The surface this nanobody covers on an NADH dehydrogenase from Pseudomonadota is made of a helix, the strands beside it and a little loop at the edges. It mixes nonpolar patches with charged side chains.

Target sequence: MPSGSPRASRAPSDQRMKMSRERDAGGPIVRGLSAAGFRLDETTVLSAALLTVSDAEAWTPPPLAELTEEALAPILEPAPEFILIGTGDTLARPPRALVDALDARGIGVEAMDSRAAAKAWGVLRSEGRQIGAALYPLGGDPQR

Starting nanobody: EVQLVESGGGLVQAGGSLRLSCVASGITVEDSILAWYRQPPGNERDWVATILRRIISYADSVKGRFTVSRDNAKNTLYLQMNSLEPEDTATYYCWDAFNDIWGQGTLVTVSS

Structure prediction before any mutation:
């Protein structure tokens, strides 16, 4: 149950499924960001994460230039409409071979820095879309 | 500094149309994650629509009636609202997800 009455936020609801679920009611959302990572609830902070509409997993990502479908497997089944790739502190480009392979399966890819991806995740998930996200760690200069 | 300024709200009869604008500065709307939200009187803000590059998403309650677009030359995000219903009465806000910046809102009142 996301506590959130984030101020302006828009935390509201991924409401296609107004069913009662555990603490992950409606699936994971990123509630906060820091140098330590992506906060999902009061006790869970992941330095890098794979997100689906129902689950979040800690992730040990390969270097971005070496990212492949295999590394993303947990967010690709069932196949989402598209995935967000948070590329860390700044926008970087995922490998073209990866983007092309996913496009051939009908899966879009949207790359952005990880803070933007985490925020977009919350918005897009509340829209009821079938999406995934892979979030590279924040580091270096986490302020922004 | 990022600023978002909404305009275009007003009073309209049910079944009518309005187009809202959100003029941005300090960001480029083409490269941003932007959304429209609305706050009905006495209620919480509800998501309306998001634009992320070419991906546009709508709340079920507005699909088919509302359309988001942008004009990159004017750095402006639009919300075209058609077939308005009294339930659409709200203050409409533009939001920049990356910077977590909101505009001041523009009021839309739909009367029956």
């Amino acid at each position: 149950m996301p506590s959130g009455s984030p101020r302006a936020s828009r935390a509201p609801s991924d409401q296609r499924m107004k069913m009662s679920r555990e603490r992950d009611a409606g699936g994971p959302i990123v509630r906060g960001l820091s140098a330590a990572g992506f906060r999902l609830d009061e006790t869970t902070v992941l330095s890098a994460a794979l997100l689906t509409v129902s689950d979040a997993e800690a992730w040990t990502p390969p270097p971005l230039a070496e990212l492949t479908e295999e590394a993303l497997a947990p967010i690709l089944e069932p196949a989402p409409e598209f995935i967000l790739i948070g590329t860390g502190d700044t926008l970087a480009r995922p490998p073209r071979a990866l983007v092309d392979a996913l496009d051939a399966r009908g899966i879009g890819v949207e790359a952005m820095d990880s803070r933007a991806a985490a925020k977009a995740w919350g918005v897009l998930r509340s829209e009821g879309r079938q999406i995934g996200a892979a979030l590279y760690p924040l580091g270096g200069d986490p302020q922004r | 500094e990022v600023q978002l300024v909404e305009s275009g709200g007003g009073l309209v009869q049910a079944g009518g149309s309005l187009r809202l604008s959100c003029v941005a500065s300090g960001i480029t709307v083409e490269d941003s994650i932007l959304a429209w939200y609305r706050q009905p009187p006495g209620n919480e803000r509800d998501w309306v629509a998001t634009i992320l590059r070419r991906i546009i998403s709508y709340a079920d309650s507005v699909k088919g009636r509302f359309t988001v677009s942008r004009d990159n030359a004017k750095n402006t995000l639009y919300l075209q609202m058609n077939s308005l219903e009294p339930e659409d009465t709200a203050t409409y806000y533009c939001w920049d997800a990356f910077n977590d910046i909101w505009g001041q809102g523009t009021l839309v009142t739909v009367s029956s």

Residues are numbered sequentially along each chain, not by an antibody scheme. The target's helix presents A116, K119, A120, V123, L124 and E127, with R129 in the following loop, while its strands offer F82 and the stretch from G108 to M112. At the start, the binder's CDR1 and CDR3 meet the helix, CDR2 spans helix and strands, and framework residue W47 reaches target E127. Every structure and outcome here is a computed prediction, untested by experiment. Each variant is compared with the reference, the best design so far.

If the binder takes on W95->F in CDR3, its engagement with the target will likely be preserved. W95 rests against target V123, and a smaller aromatic ring might do similar work, but the variant's placement is too uncertain to tell. The starting design remains the reference.

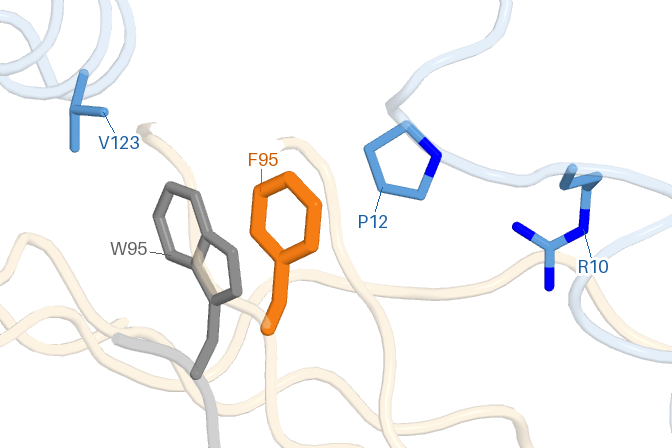
W95->F, with the old side chain in gray, the new one in orange, and target R10, P12 and V123 in blue. Only one of the repeated predictions is pictured each time, with dashes for its possible hydrogen bonds; the discussion ignores those that don't recur across predictions.

Introduced into CDR1, I33->A is a predicted improvement for binding. Isoleucine lies against target A120, whereas alanine makes no lasting contact. The binder shifts, bringing its F98 onto A120 and taking its L52 off target M112. Perhaps the branched isoleucine hinders a better fit along the helix. A33 is carried forward.

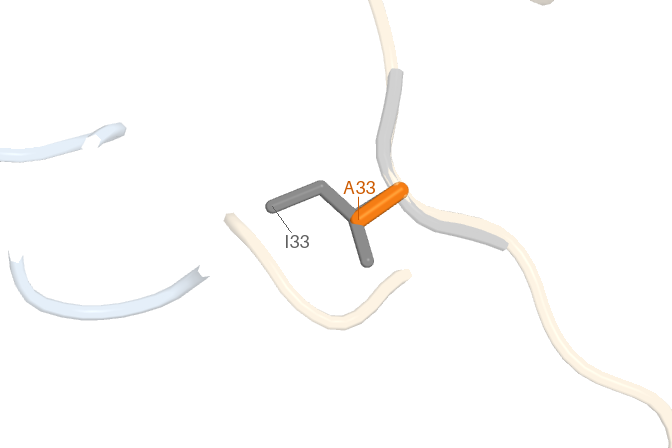
I33->A, with the earlier binder overlaid on the variant's pose and no target residue near enough to draw.

At a glance, R54->G in CDR2 seems to hurt predicted binding. Arginine forms a salt bridge with target E110, which glycine only grazes as the binder moves. Losing the charge pair is a plausible cause, and glycine may also loosen the loop. R54 stays.

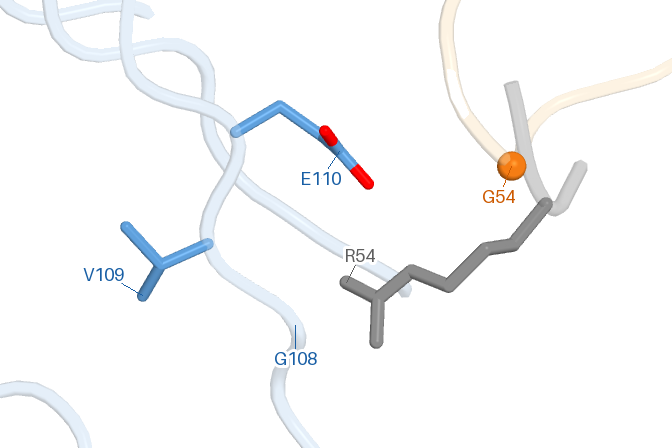
R54->G beside target G108, V109 and E110.

For the D100->Q variant in CDR3, the computed affinity declines. D100 has no persistent contact with the target, and the variant cannot be placed reliably, so the contacts offer no explanation. The reference keeps D100.

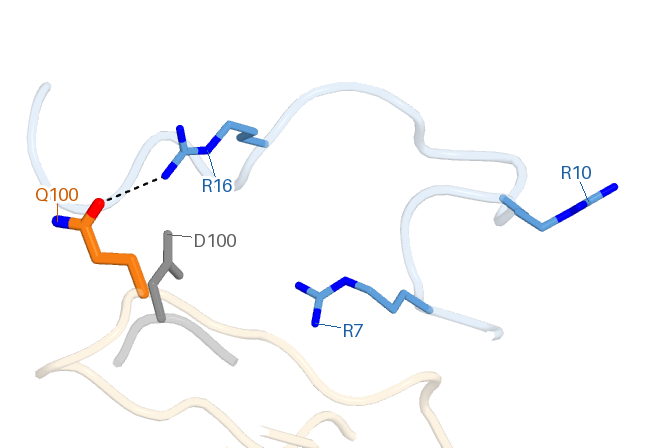
D100->Q, shown with target R7, R10 and R16.

Variant I56->V is modelled as a binder about equal to the reference. In CDR2, isoleucine just brushes target R129, while valine, in a shifted pose, makes a backbone hydrogen bond to it. Such a bond needs no particular side chain, and here it brings no clear gain. I56 is retained.

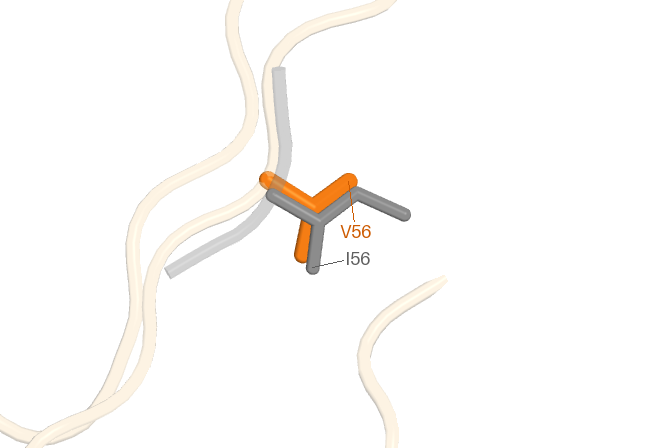
I56->V, with no target residue close enough to show.

If the binder takes on I55->W in CDR2, its engagement is expected to be greatly enhanced. Isoleucine sits against target F82, E110 and L124. Tryptophan keeps F82 and E110, trades L124 for G108 and adds a hydrogen bond to E110. The binder resettles, and its L52 leaves target A120. Since G108 has no side chain, a broad ring can probably lie close to the strand there, with an NH available for hydrogen bonding. W55 joins A33 in the reference.

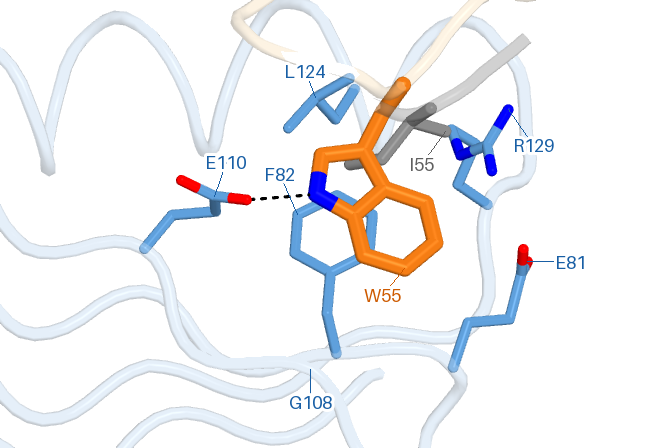
I55->W among target E81, F82, G108, E110, L124 and R129.

Introduced into CDR3, F98->M is a major setback for predicted binding. Phenylalanine covers target A116, K119 and A120. Methionine holds only K119, including the backbone hydrogen bond. Elsewhere, binder T50 and A97 gain contact with target V123, but W47 loses its hydrogen bond to target E127. A flat ring seems to cover the helix's small alanines better than a flexible chain does, and F98 stays.

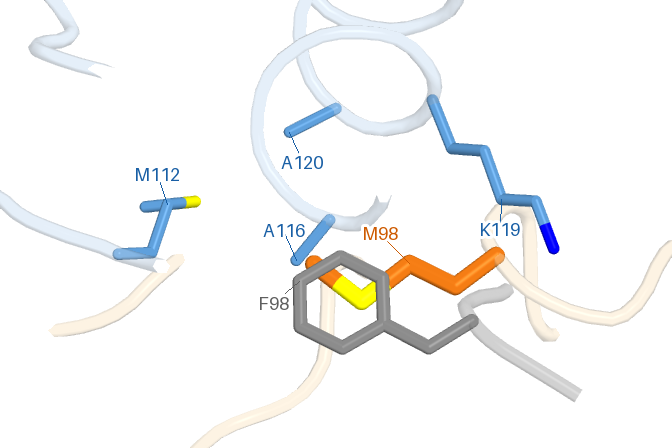
F98->M with target M112, A116, K119 and A120.

A quick look at T50->A in CDR2 suggests that it hurts modelled binding. Threonine touches target E127 and hydrogen bonds to it, while alanine settles against V123 and L124. As the binder moves, its A33 and A97 meet target A120 and V123 respectively, and its S57 bonds to the backbone of target L124. However, binder W47 and S57 both lose their bonds to E127, and W47 no longer rests against it. The threonine hydroxyl appears to anchor a polar network that the new contacts cannot replace. The change is dropped.

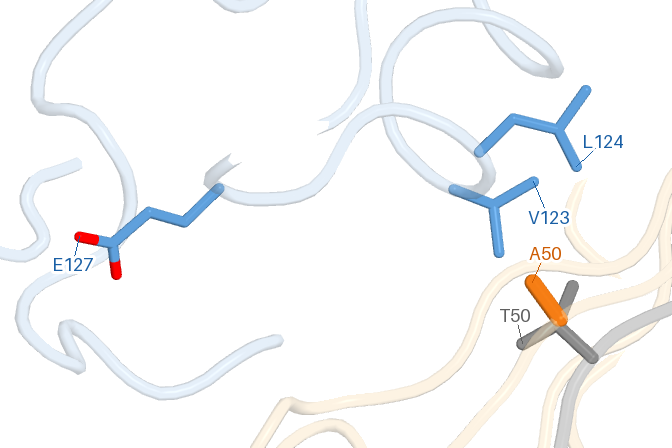
T50->A next to target V123, L124 and E127.

For the R53->Y variant in CDR2, the predicted affinity falls sharply. Arginine lies along target E110, forms a salt bridge with it and hydrogen bonds to the backbone of A111. Tyrosine touches E110 and M112 but makes neither polar link. The pose also moves, breaking the bonds from binder W47 to target E127 and from binder I56 to target R129. Arginine's charge and reach probably both count, and R53 is kept.

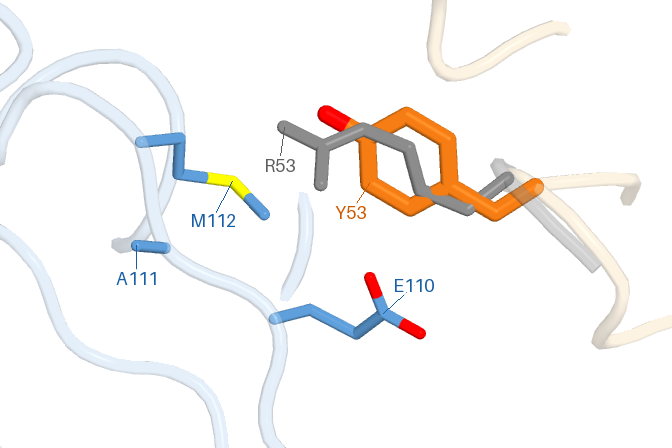
R53->Y alongside target E110, A111 and M112.

Variant A97->N is computed to be a severely compromised binder. This CDR3 alanine only skims target K119 and V123. A larger, polar side chain may be hard to accommodate there, but with no dependable pose for the variant, that remains a guess. A97 stays.

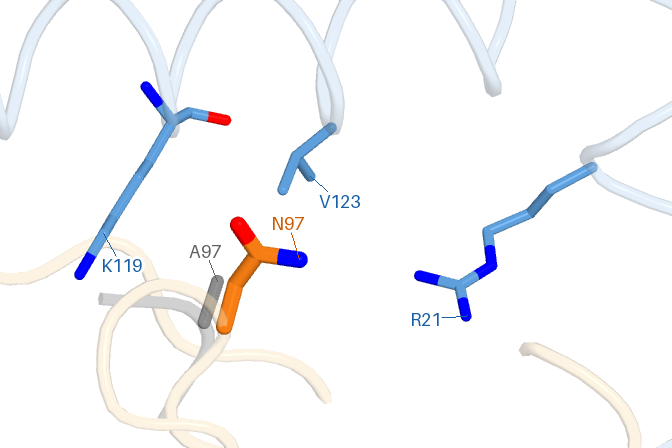
A97->N, with the variant overlaid on the earlier design's pose near target R21, K119 and V123.

If the binder takes on A33->L, its engagement with the target will likely be enhanced. Where alanine makes no stable contact, leucine reaches from CDR1 to target A120 and V123. The binder adjusts, so that its W95 now leans on target K119 while its F98 gives up the backbone bond to that lysine. Leucine branches farther from the backbone than the original isoleucine, which may let it fill this nonpolar spot more comfortably. The reference now carries L33 and W55.

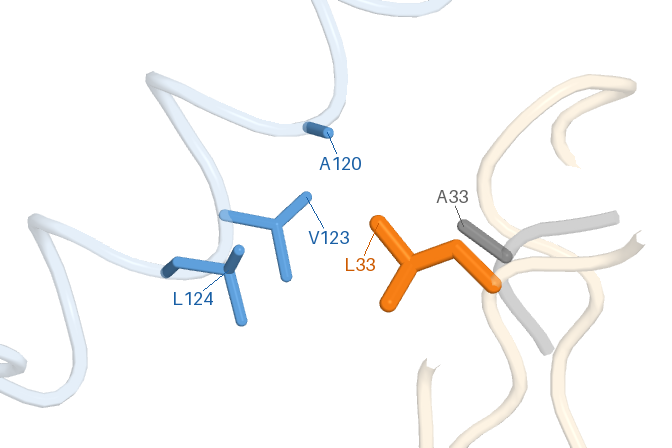
A33->L facing target A120, V123 and L124.

Introduced into this binder, L33->V is a predicted setback for binding. Valine still touches target A120 and V123, but the pose shifts and the exchange at target K119 reverses: binder W95 lets go and F98 regains its backbone bond. Like isoleucine, valine branches right beside the backbone, suggesting that shape matters here beyond simply making contact. L33 remains.

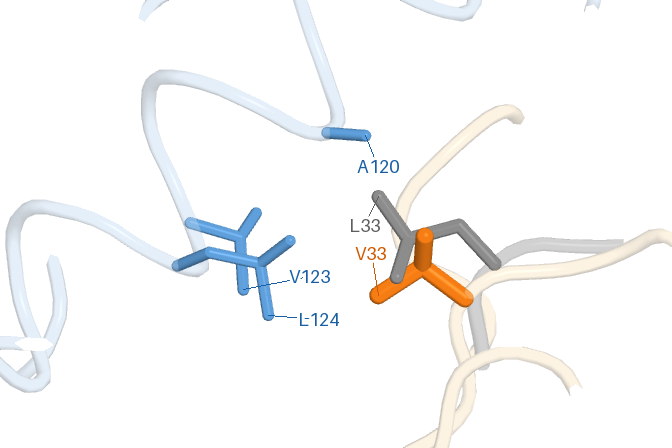
L33->V with target A120, V123 and L124.

On a quick pass, W55->M seems to hurt predicted binding badly. In a shifted pose, methionine contacts target F82 and L124, giving up tryptophan's contact with G108 and E110 and its hydrogen bond. Isoleucine also touches F82 and L124, so nonpolar bulk there is apparently a poor substitute for the ring along the strand. W55 is kept.

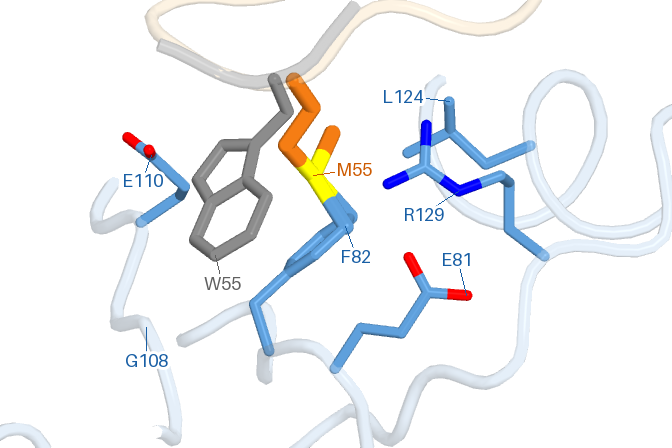
W55->M among target E81, F82, G108, E110, L124 and R129.

For the D100->N variant, the modelled affinity holds steady. Neither residue makes lasting contact with the target. Asparagine removes the negative charge just as glutamine does, so charge loss alone is unlikely to explain the decline with D100->Q. The reference is unchanged.

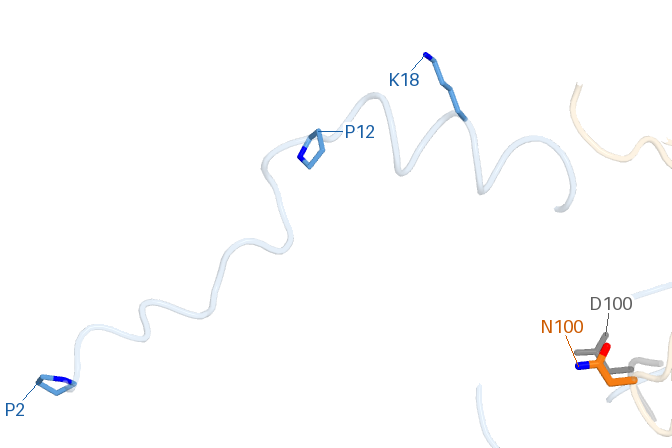
D100->N, shown with target P2, P12 and K18.

Variant S57->V is predicted to be a much weaker binder. This CDR2 serine hydrogen bonds to target E127, whereas valine merely presses against E127 and R129. The binder moves, its R53 loses the bond to the backbone of target A111, and its W95 and F98 come away from target K119. Placing a nonpolar group against charged residues, with no replacement for the hydroxyl, is probably costly. S57 stays.

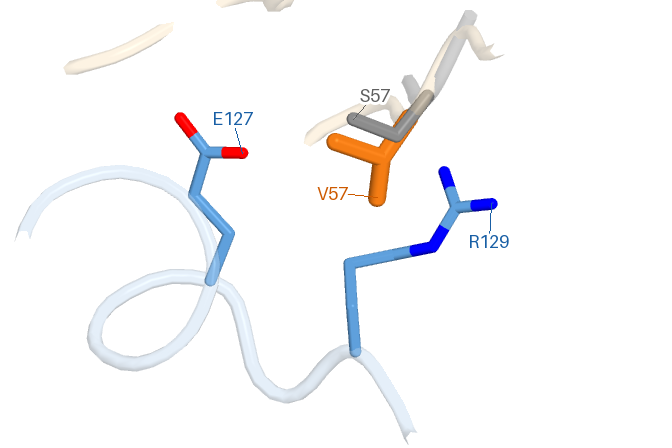
S57->V beside target E127 and R129.

The best design overall carries I33->L and I55->W. It is predicted to bind far better than the starting nanobody, and its interface is modelled with confidence.

Final nanobody: EVQLVESGGGLVQAGGSLRLSCVASGITVEDSLLAWYRQPPGNERDWVATILRRWISYADSVKGRFTVSRDNAKNTLYLQMNSLEPEDTATYYCWDAFNDIWGQGTLVTVSS

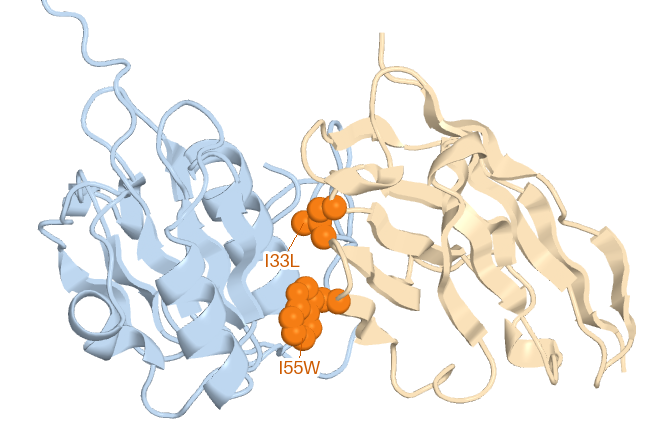
The final complex, with the target in pale blue, the binder in pale orange and the changed side chains, L33 and W55, as orange spheres.

On this target's strands, the predictions favor a broad, hydrogen-bonding ring at binder position 55, where tryptophan covers target F82, G108 and E110, together with arginines at 53 and 54 to complement E110. Around target E127, they favor hydrogen bond donors: the binder's W47 and the small hydroxyl side chains of T50 and S57. Along the rest of the helix, they favor leucine at binder position 33 against target A120 and V123, and an aromatic ring at 98 over target A116 and K119. Binder W95 also meets the helix, though phenylalanine there fares about as well in the starting design.

The same predictions argue against removing either arginine, replacing the hydroxyl side chains with nonpolar ones, or trading the rings at 55 and 98 for methionine. They also disfavor isoleucine or valine at 33 and, for less clear reasons, asparagine at 97 and glutamine at 100. Overall, they favor a binder that fits the shape of the nonpolar patches while giving target E110 and E127 their polar partners.